# Mutations in a minibinder against a YaeF/YiiX amidase

The target is a permuted papain-like amidase enzyme, YaeF/YiiX, of the C92 family.

Target sequence: MLKNNIQAGCIIFQSLDHNDQFNDAVSRSGKNNLTLAIDNINHVGLYIGDDQVIEATQKYGVILRSLQTFLDAADSNLIATINDPSLIKPAIVRAKACLGLPYNFSFHPTGNGLYCSQLITHVFKTHQGQDYFQCYPMNFNDVDTQQILPYWVDYYKALQQAIPHGLVGSHPQQLLSQQHLFSSIISYNSCK

Starting binder sequence: RPPNPFTYEELKEQREILMKVLEKLKKKLEENPEDDENRALAESIKEQLEDIEKDIEEYQRRQ

Co-folded model of the target and the binder:
Amino acid sequence: MLKNNIQAGCIIFQSLDHNDQFNDAVSRSGKNNLTLAIDNINHVGLYIGDDQVIEATQKYGVILRSLQTFLDAADSNLIATINDPSLIKPAIVRAKACLGLPYNFSFHPTGNGLYCSQLITHVFKTHQGQDYFQCYPMNFNDVDTQQILPYWVDYYKALQQAIPHGLVGSHPQQLLSQQHLFSSIISYNSCK
Amino acid sequence: RPPNPFTYEELKEQREILMKVLEKLKKKLEENPEDDENRALAESIKEQLEDIEKDIEEYQRRQ
Repeated sequence: MLKNNIQAGCIIFQSLDHNDQFNDAVSRSGKNNLTLAIDNINHVGLYIGDDQVIEATQKYGVILRSLQTFLDAADSNLIATINDPSLIKPAIVRAKACLGLPYNFSFHPTGNGLYCSQLITHVFKTHQGQDYFQCYPMNFNDVDTQQILPYWVDYYKALQQAIPHGLVGSHPQQLLSQQHLFSSIISYNSCK
Repeated sequence: RPPNPFTYEELKEQREILMKVLEKLKKKLEENPEDDENRALAESIKEQLEDIEKDIEEYQRRQ
């Protein structure tokens, strides 16, 4: 019943399993953007209709997934509808053009590929060609210590790159926090 | 390991997409061999194809 109300253009925010160190670190960095105590959001995808969700994944890049398989993979889902439905069809066209791109592991704005929320900011444009979602200076700090979360120190040491703290980017929790850009946000919880 | 969150059919579809993207990049690199960005992208796609092939083979082994 709830699935029948999910329309093309819906953005699906997820809390993925926090036993995974990467998912946990993403969730912890997202706490700098909390406005309410909602599930720790660490992933996002776009429903493009025809039982297909498009998402940027570490292992397979930008890939299509069935709606039910996508929803079942998360502990919780928030299904969001943007305020301007005229932006949806162009966003879906742009999203399909991203299929097969790799995951952007660096999170750098000029990095190769796309990370999960970067897919969303990339595809949703205003009619003037500007970003629909506001990006922000990325924050890799632990909320409690206000120092870079140790996971990210090790992560970027392995990449041999500087941590892009303060560079403009996005995070799924940060996108969700822009509540004025959504006309509807509905919970979907798996019975599992 | 935990079950693959993607179905066998989803992985096969993505493999086809990646092969087409890689083919297009190879043609672009023939025209402009010094395109470091497209070369890096092509290498990333090759790595994704290796990962997908392993998971597809795992599904096939369980048959």

All structures and binding outcomes described here are computed predictions, not measurements.

Mutant 1 is F6L/L41Y. Binder Phe6, in the N-terminal loop, rests against target Thr57, Tyr60, Ile63 and Arg65, and Leu41, in helix 2, against target Leu101 and Pro102. Predicted binding is weaker, so the starting design remains the parent sequence. Leu6 keeps Tyr60 and Ile63 but loses Thr57 and Arg65, while Tyr41 lies on target Gly100 and Leu101. Leucine probably covers this patch less well than an aromatic ring, though neither mutation is tested alone.

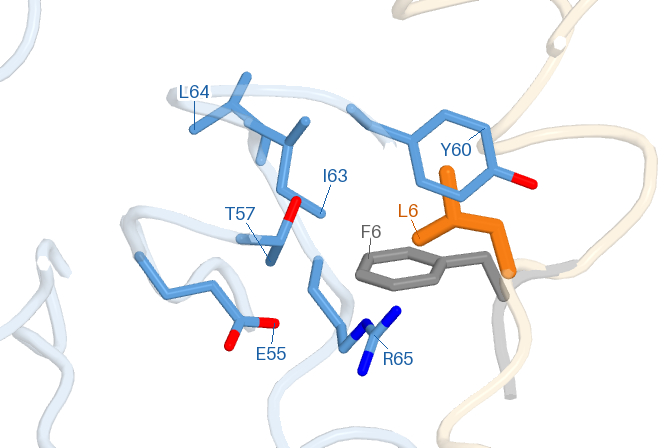
F6L beside target Thr57, Tyr60, Ile63 and Arg65, with the old side chain gray, the new one orange and target residues blue. The close-ups each come from a single predicted structure, whose polar contacts are dashed; only those that persist from model to model count as bonds in the text.

Mutant 2, L11F/L18F, enlarges two residues in helix 1: Leu11, which contacts target Tyr60, and Leu18, which contacts target Gly100. The pair is predicted to impair binding severely, and the binder cannot be placed reliably. One or both rings may be too bulky for this helix face.

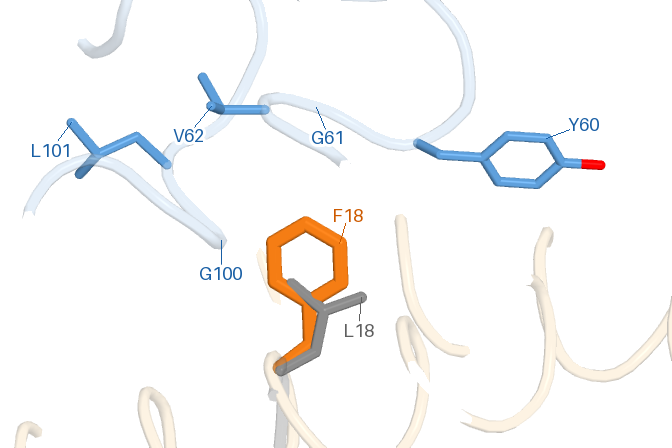
L18F overlaid on the parent pose, near target Tyr60, Gly100 and Leu101.

Mutant 3 carries L18V/I45W. Binder Leu18 sits against target Gly100, which Ile45 in helix 2 only grazes. Predicted binding is much weaker, with no dependable binding geometry. Glycine lets a partner approach the backbone closely, so tryptophan may crowd it; valine also has less reach than leucine and suits helices less well.

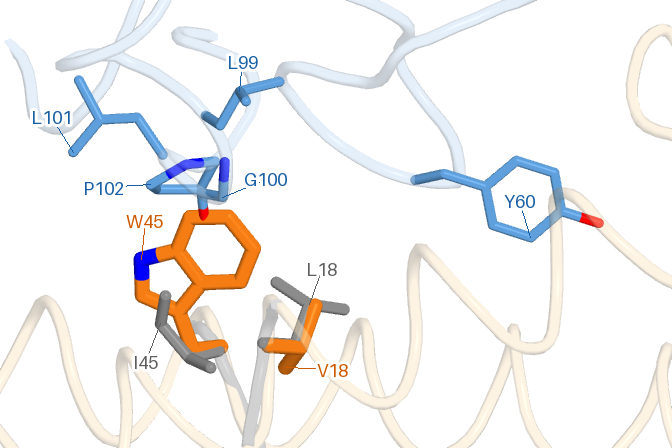
L18V/I45W overlaid on the parent pose, beside target Leu99 to Pro102.

Mutant 4 is V21Y/D55E. Val21 in helix 1 brushes target Leu99, while Asp55 in helix 2 forms a salt bridge with target Lys59 and a hydrogen bond with target Tyr60. The modelled interface deteriorates sharply, leaving the new contacts uncertain. Glutamate keeps the charge, but its extra length may misplace the carboxylate, and the large Tyr21 could also be responsible.

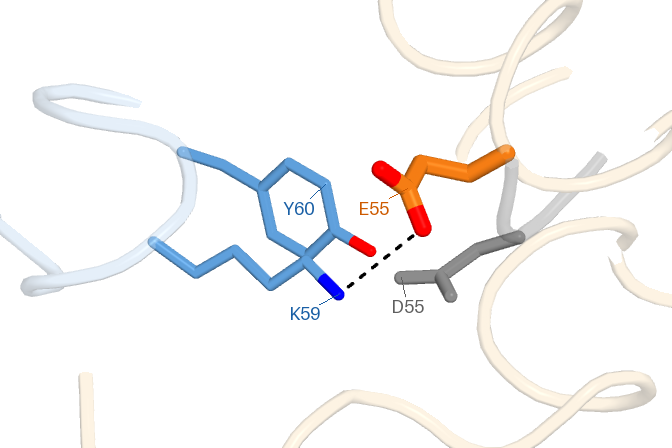
D55E with target Lys59 and Tyr60.

Mutant 5, F6V/E10D, shortens two binder side chains that lie against target Arg65. Glu10, in helix 1, also hydrogen-bonds to the backbone of target Ser66. These mutations are predicted to diminish binding greatly. No trustworthy placement emerges, but valine plausibly underfills the space of the ring, and aspartate may fall short of Ser66.

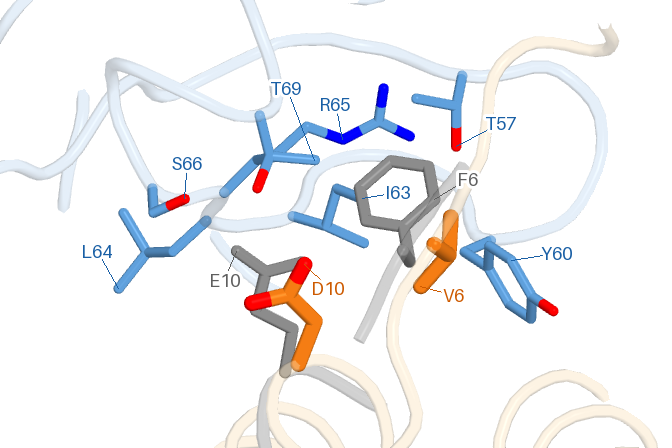
F6V/E10D near target Tyr60, Ile63, Arg65 and Ser66.

Mutant 6 introduces L11I/Q14R into helix 1. Leu11 touches target Tyr60, and Gln14 lies on target Ile63 while hydrogen-bonding to the backbone of Tyr60 and Val62. Predicted binding is far weaker, and the binder's position is unresolved. Arginine may be too long for a site so near the target backbone, or branched isoleucine may fit Tyr60 poorly.

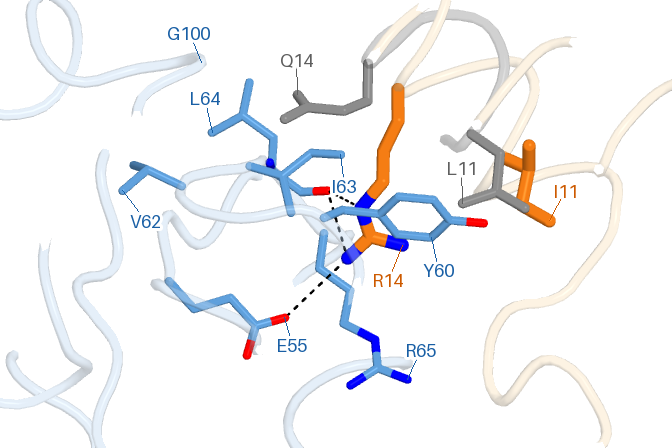
L11I/Q14R facing target Tyr60, Val62, Ile63 and Leu64.

Mutant 7, E10M/I45M, replaces the binder glutamate beside target Arg65 and Ser66 and the isoleucine at the edge of target Gly100. It is predicted to impair binding heavily, and no convincing complex forms in the model. Methionine cannot reproduce the carboxylate's hydrogen bond to Ser66, a likely cost, although Met45 may contribute.

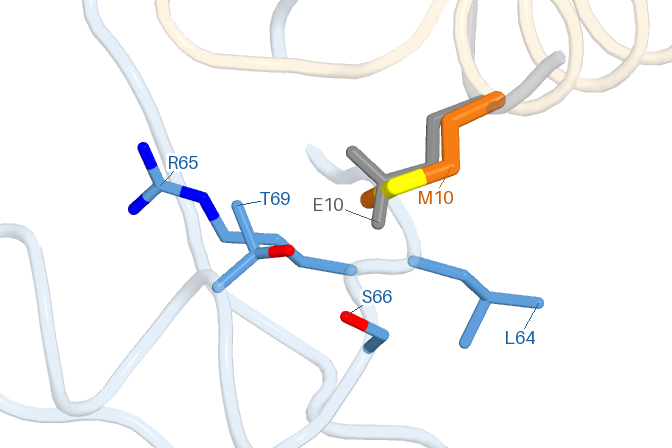
E10M overlaid on the parent pose, by target Arg65, Ser66 and Thr69.

Mutant 8 is T7E/D55E. Thr7, in the binder loop, makes only glancing contact with target Thr69, while Asp55 engages target Lys59 and Tyr60. Predicted binding is much weaker, and the contacts cannot be read with confidence. D55E is shared with mutant 4, which suggests that the length of this acid matters, without proving it.

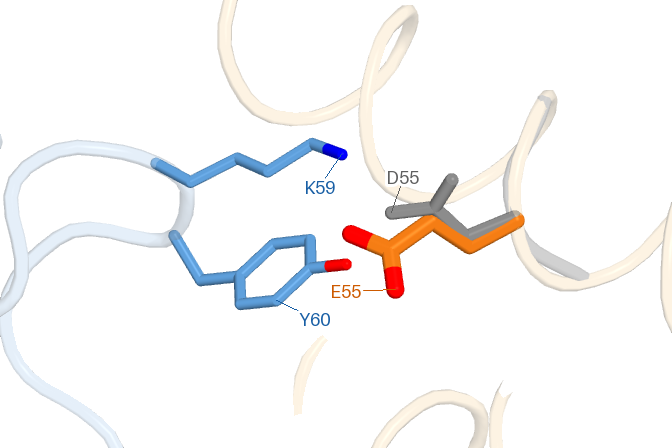
D55E overlaid on the parent pose, next to target Lys59 and Tyr60.

Mutant 9, N4Q/Q14N, lengthens one amide and shortens another. Asn4 in the binder loop hydrogen-bonds to target Tyr60, and Gln14 to the target backbone at Tyr60 and Val62. Predicted binding is much stronger, and this mutant becomes the parent sequence. The binder shifts: Gln4 makes a backbone hydrogen bond with target Arg65 and touches Ala73, while Asn14 lies on target Ile63 and Leu64 and bonds to the Leu64 backbone. Binder Glu10 gains a salt bridge to Arg65 and contact with target Thr69, and binder Ser44 bonds to the target's Gly100 backbone. Some packing on target Thr57, Leu99 and Gly100 is lost. Together the new amides seem to seat the binder better along the target strand from Ile63 to Ser66.

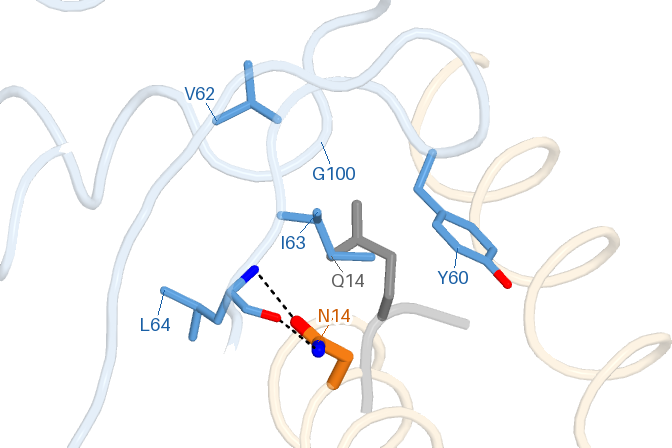
Q14N alongside target Tyr60, Val62, Ile63 and Leu64.

Mutant 10, E10A/D55T, removes two binder acids: Glu10, now paired with target Arg65 and bonded to Ser66, and Asp55, paired with target Lys59. The modelled interface deteriorates badly, with no reliable placement. Neither replacement can form a salt bridge, so the loss of one or both polar anchors is the likely cause.

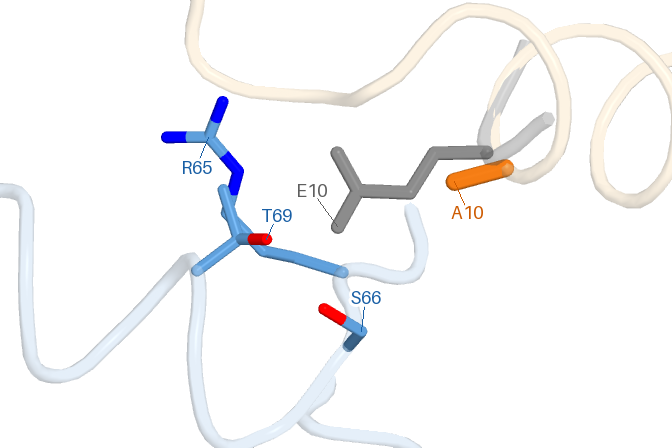
E10A overlaid on the parent pose, with target Arg65, Ser66 and Thr69.

Mutant 11 makes L41F/I52K in helix 2. Leu41 covers target Gly100 and Leu101, and Ile52 meets target Tyr60 and Ile63. The combination is predicted to diminish binding steeply, and the bound arrangement is uncertain. Lysine may bring an unpaired charge into a nonpolar contact near target Lys59, though an effect of Phe41 cannot be excluded.

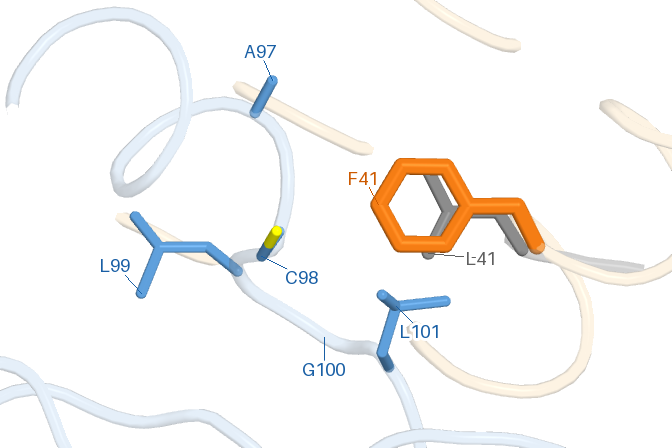
L41F overlaid on the parent pose, against target Ala97 to Leu101.

Mutant 12, E10M/D55R, alters the binder's salt-bridge partners for target Arg65 and Lys59. Predicted binding is far weaker. The model offers no firm contacts, but Arg55 would be expected to repel Lys59, and Met10 has no charge to offer Arg65.

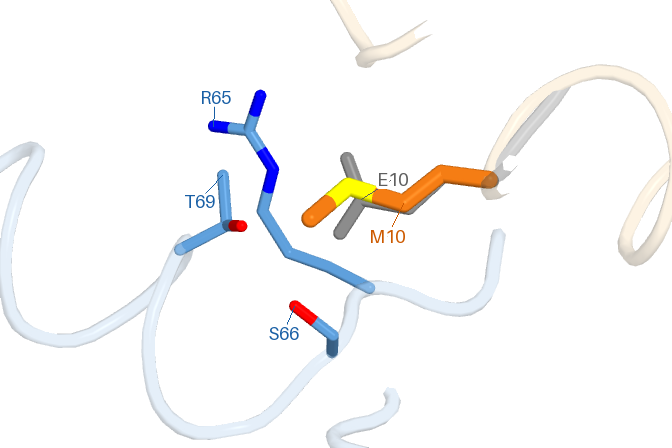
E10M overlaid on the parent pose, near target Arg65, Ser66 and Thr69.

Mutant 13 is P2K/E10L. Pro2 in the binder loop has no lasting contact with the target, whereas Glu10 meets target Arg65, Ser66 and Thr69. The result is predicted to impair binding greatly, without a well-defined pose. Leucine cannot supply side-chain hydrogen bonds, which makes it the likelier cause and fits the other mutants lacking Glu10.

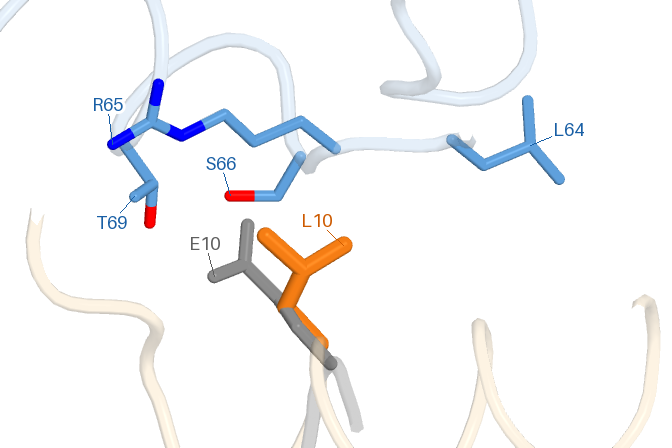
E10L beside target Arg65, Ser66 and Thr69.

Mutant 14 combines L41Y/Q48E in helix 2. Leu41 lies on target Gly100 and Leu101, and Gln48 hydrogen-bonds to the target backbone at Tyr60 and Val62. The modelled interface improves, and both mutations enter the parent sequence. Tyr41 extends its packing to target Leu99 and hydrogen-bonds to the backbone of Ala97 and Leu99. Glu48 rests on target Tyr60 and Gly100 without the former hydrogen bonds. Binder Ser44 gains contact with target Pro102, while Glu10 loses its salt bridge. The tyrosine hydroxyl plausibly helps, but L41Y also appears in mutant 1 without these bonds, so any benefit may depend on the shifted pose or the accompanying residues.

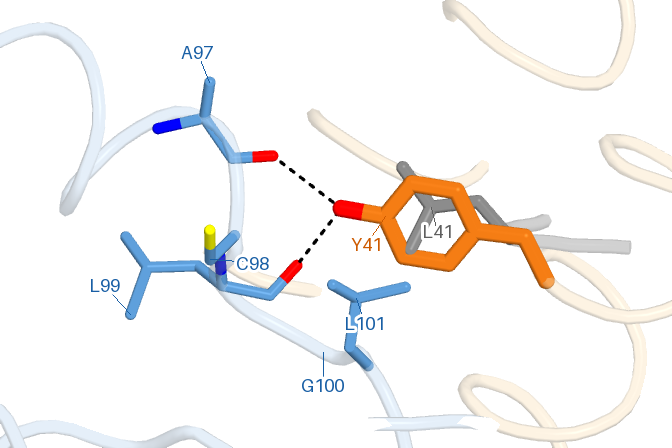
L41Y with target Ala97, Leu99, Gly100 and Leu101.

Mutant 15 is P5E/L18I. Pro5 in the binder loop makes a backbone hydrogen bond with target Arg65, and Leu18 now contacts target Leu99. Predicted binding is much weaker. Both interactions disappear: Glu5 only skims target Thr69, Ile18 scarcely reaches target Gly100, and binder Glu48 loses its contact there. Proline's rigidity may hold the loop in place for its bond, and leucine's shape may reach Leu99 better.

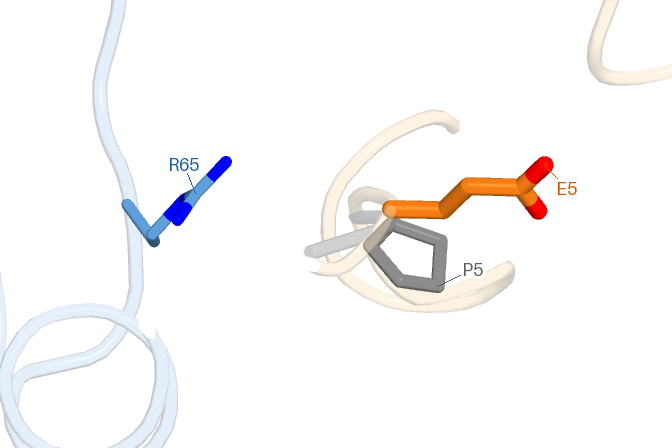
P5E next to target Arg65.

Mutant 16, D51G/I52Y, changes two residues of helix 2 that lean on target Tyr60. The modelled interface deteriorates markedly. Tyr52 still touches Tyr60, but Gly51 makes no stable contact. In helix 1, Glu10 and Asn14 lose packing on target Arg65 and Ile63, respectively, although Ile17 gains target Leu64. Glycine may loosen the helix, and the larger tyrosine may nudge the binder out of position.

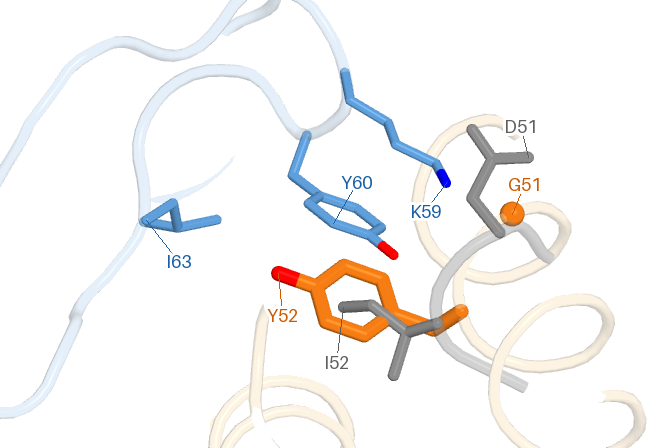
D51G/I52Y around target Lys59, Tyr60 and Ile63.

The best design is mutant 14, which carries N4Q/Q14N/L41Y/Q48E and has much stronger predicted binding than the starting design.

Final binder sequence: RPPQPFTYEELKENREILMKVLEKLKKKLEENPEDDENRAYAESIKEELEDIEKDIEEYQRRQ

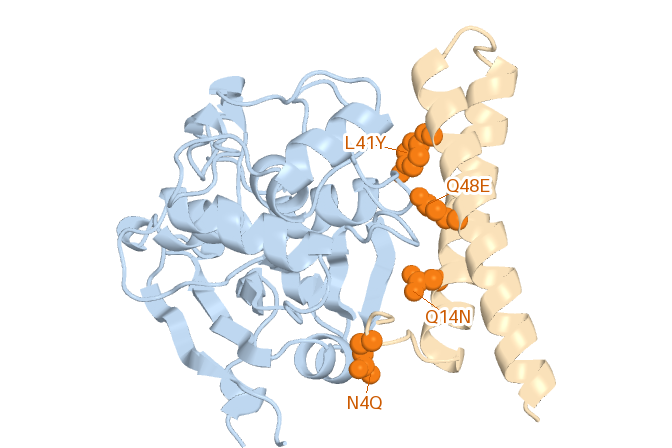
The whole final complex, with the target pale blue, the binder pale orange and the side chains changed by N4Q/Q14N/L41Y/Q48E as orange spheres.

The predictions favor a binder that engages three neighboring parts of this target, though paired mutations make each single-position preference an inference. Along the target strand from Ile63 to Ser66, they favor backbone hydrogen bonds from binder Gln4 and Pro5, an aromatic ring at position 6, glutamate at 10 and a short amide at 14. Hydrogen bonding by Glu10 may matter more than its salt bridge, which the best design lacks. Around target Tyr60, they favor packing by binder Phe6, Leu11, Glu48, Asp51 and Ile52, with the short acid Asp55 paired to target Lys59. Across target Ala97 to Pro102, they favor aliphatic side chains at binder Leu18 and Ile45, with Tyr41 and Ser44 bonding to exposed backbone.

The predictions argue against replacing binder Pro5, Glu10 or Asp55, shrinking Phe6, or reshaping Leu11 and Leu18. Arginine at 14, bulkier residues at 21 or 45, glycine at 51, and lysine or tyrosine at 52 also appear only in mutants with much weaker predicted binding.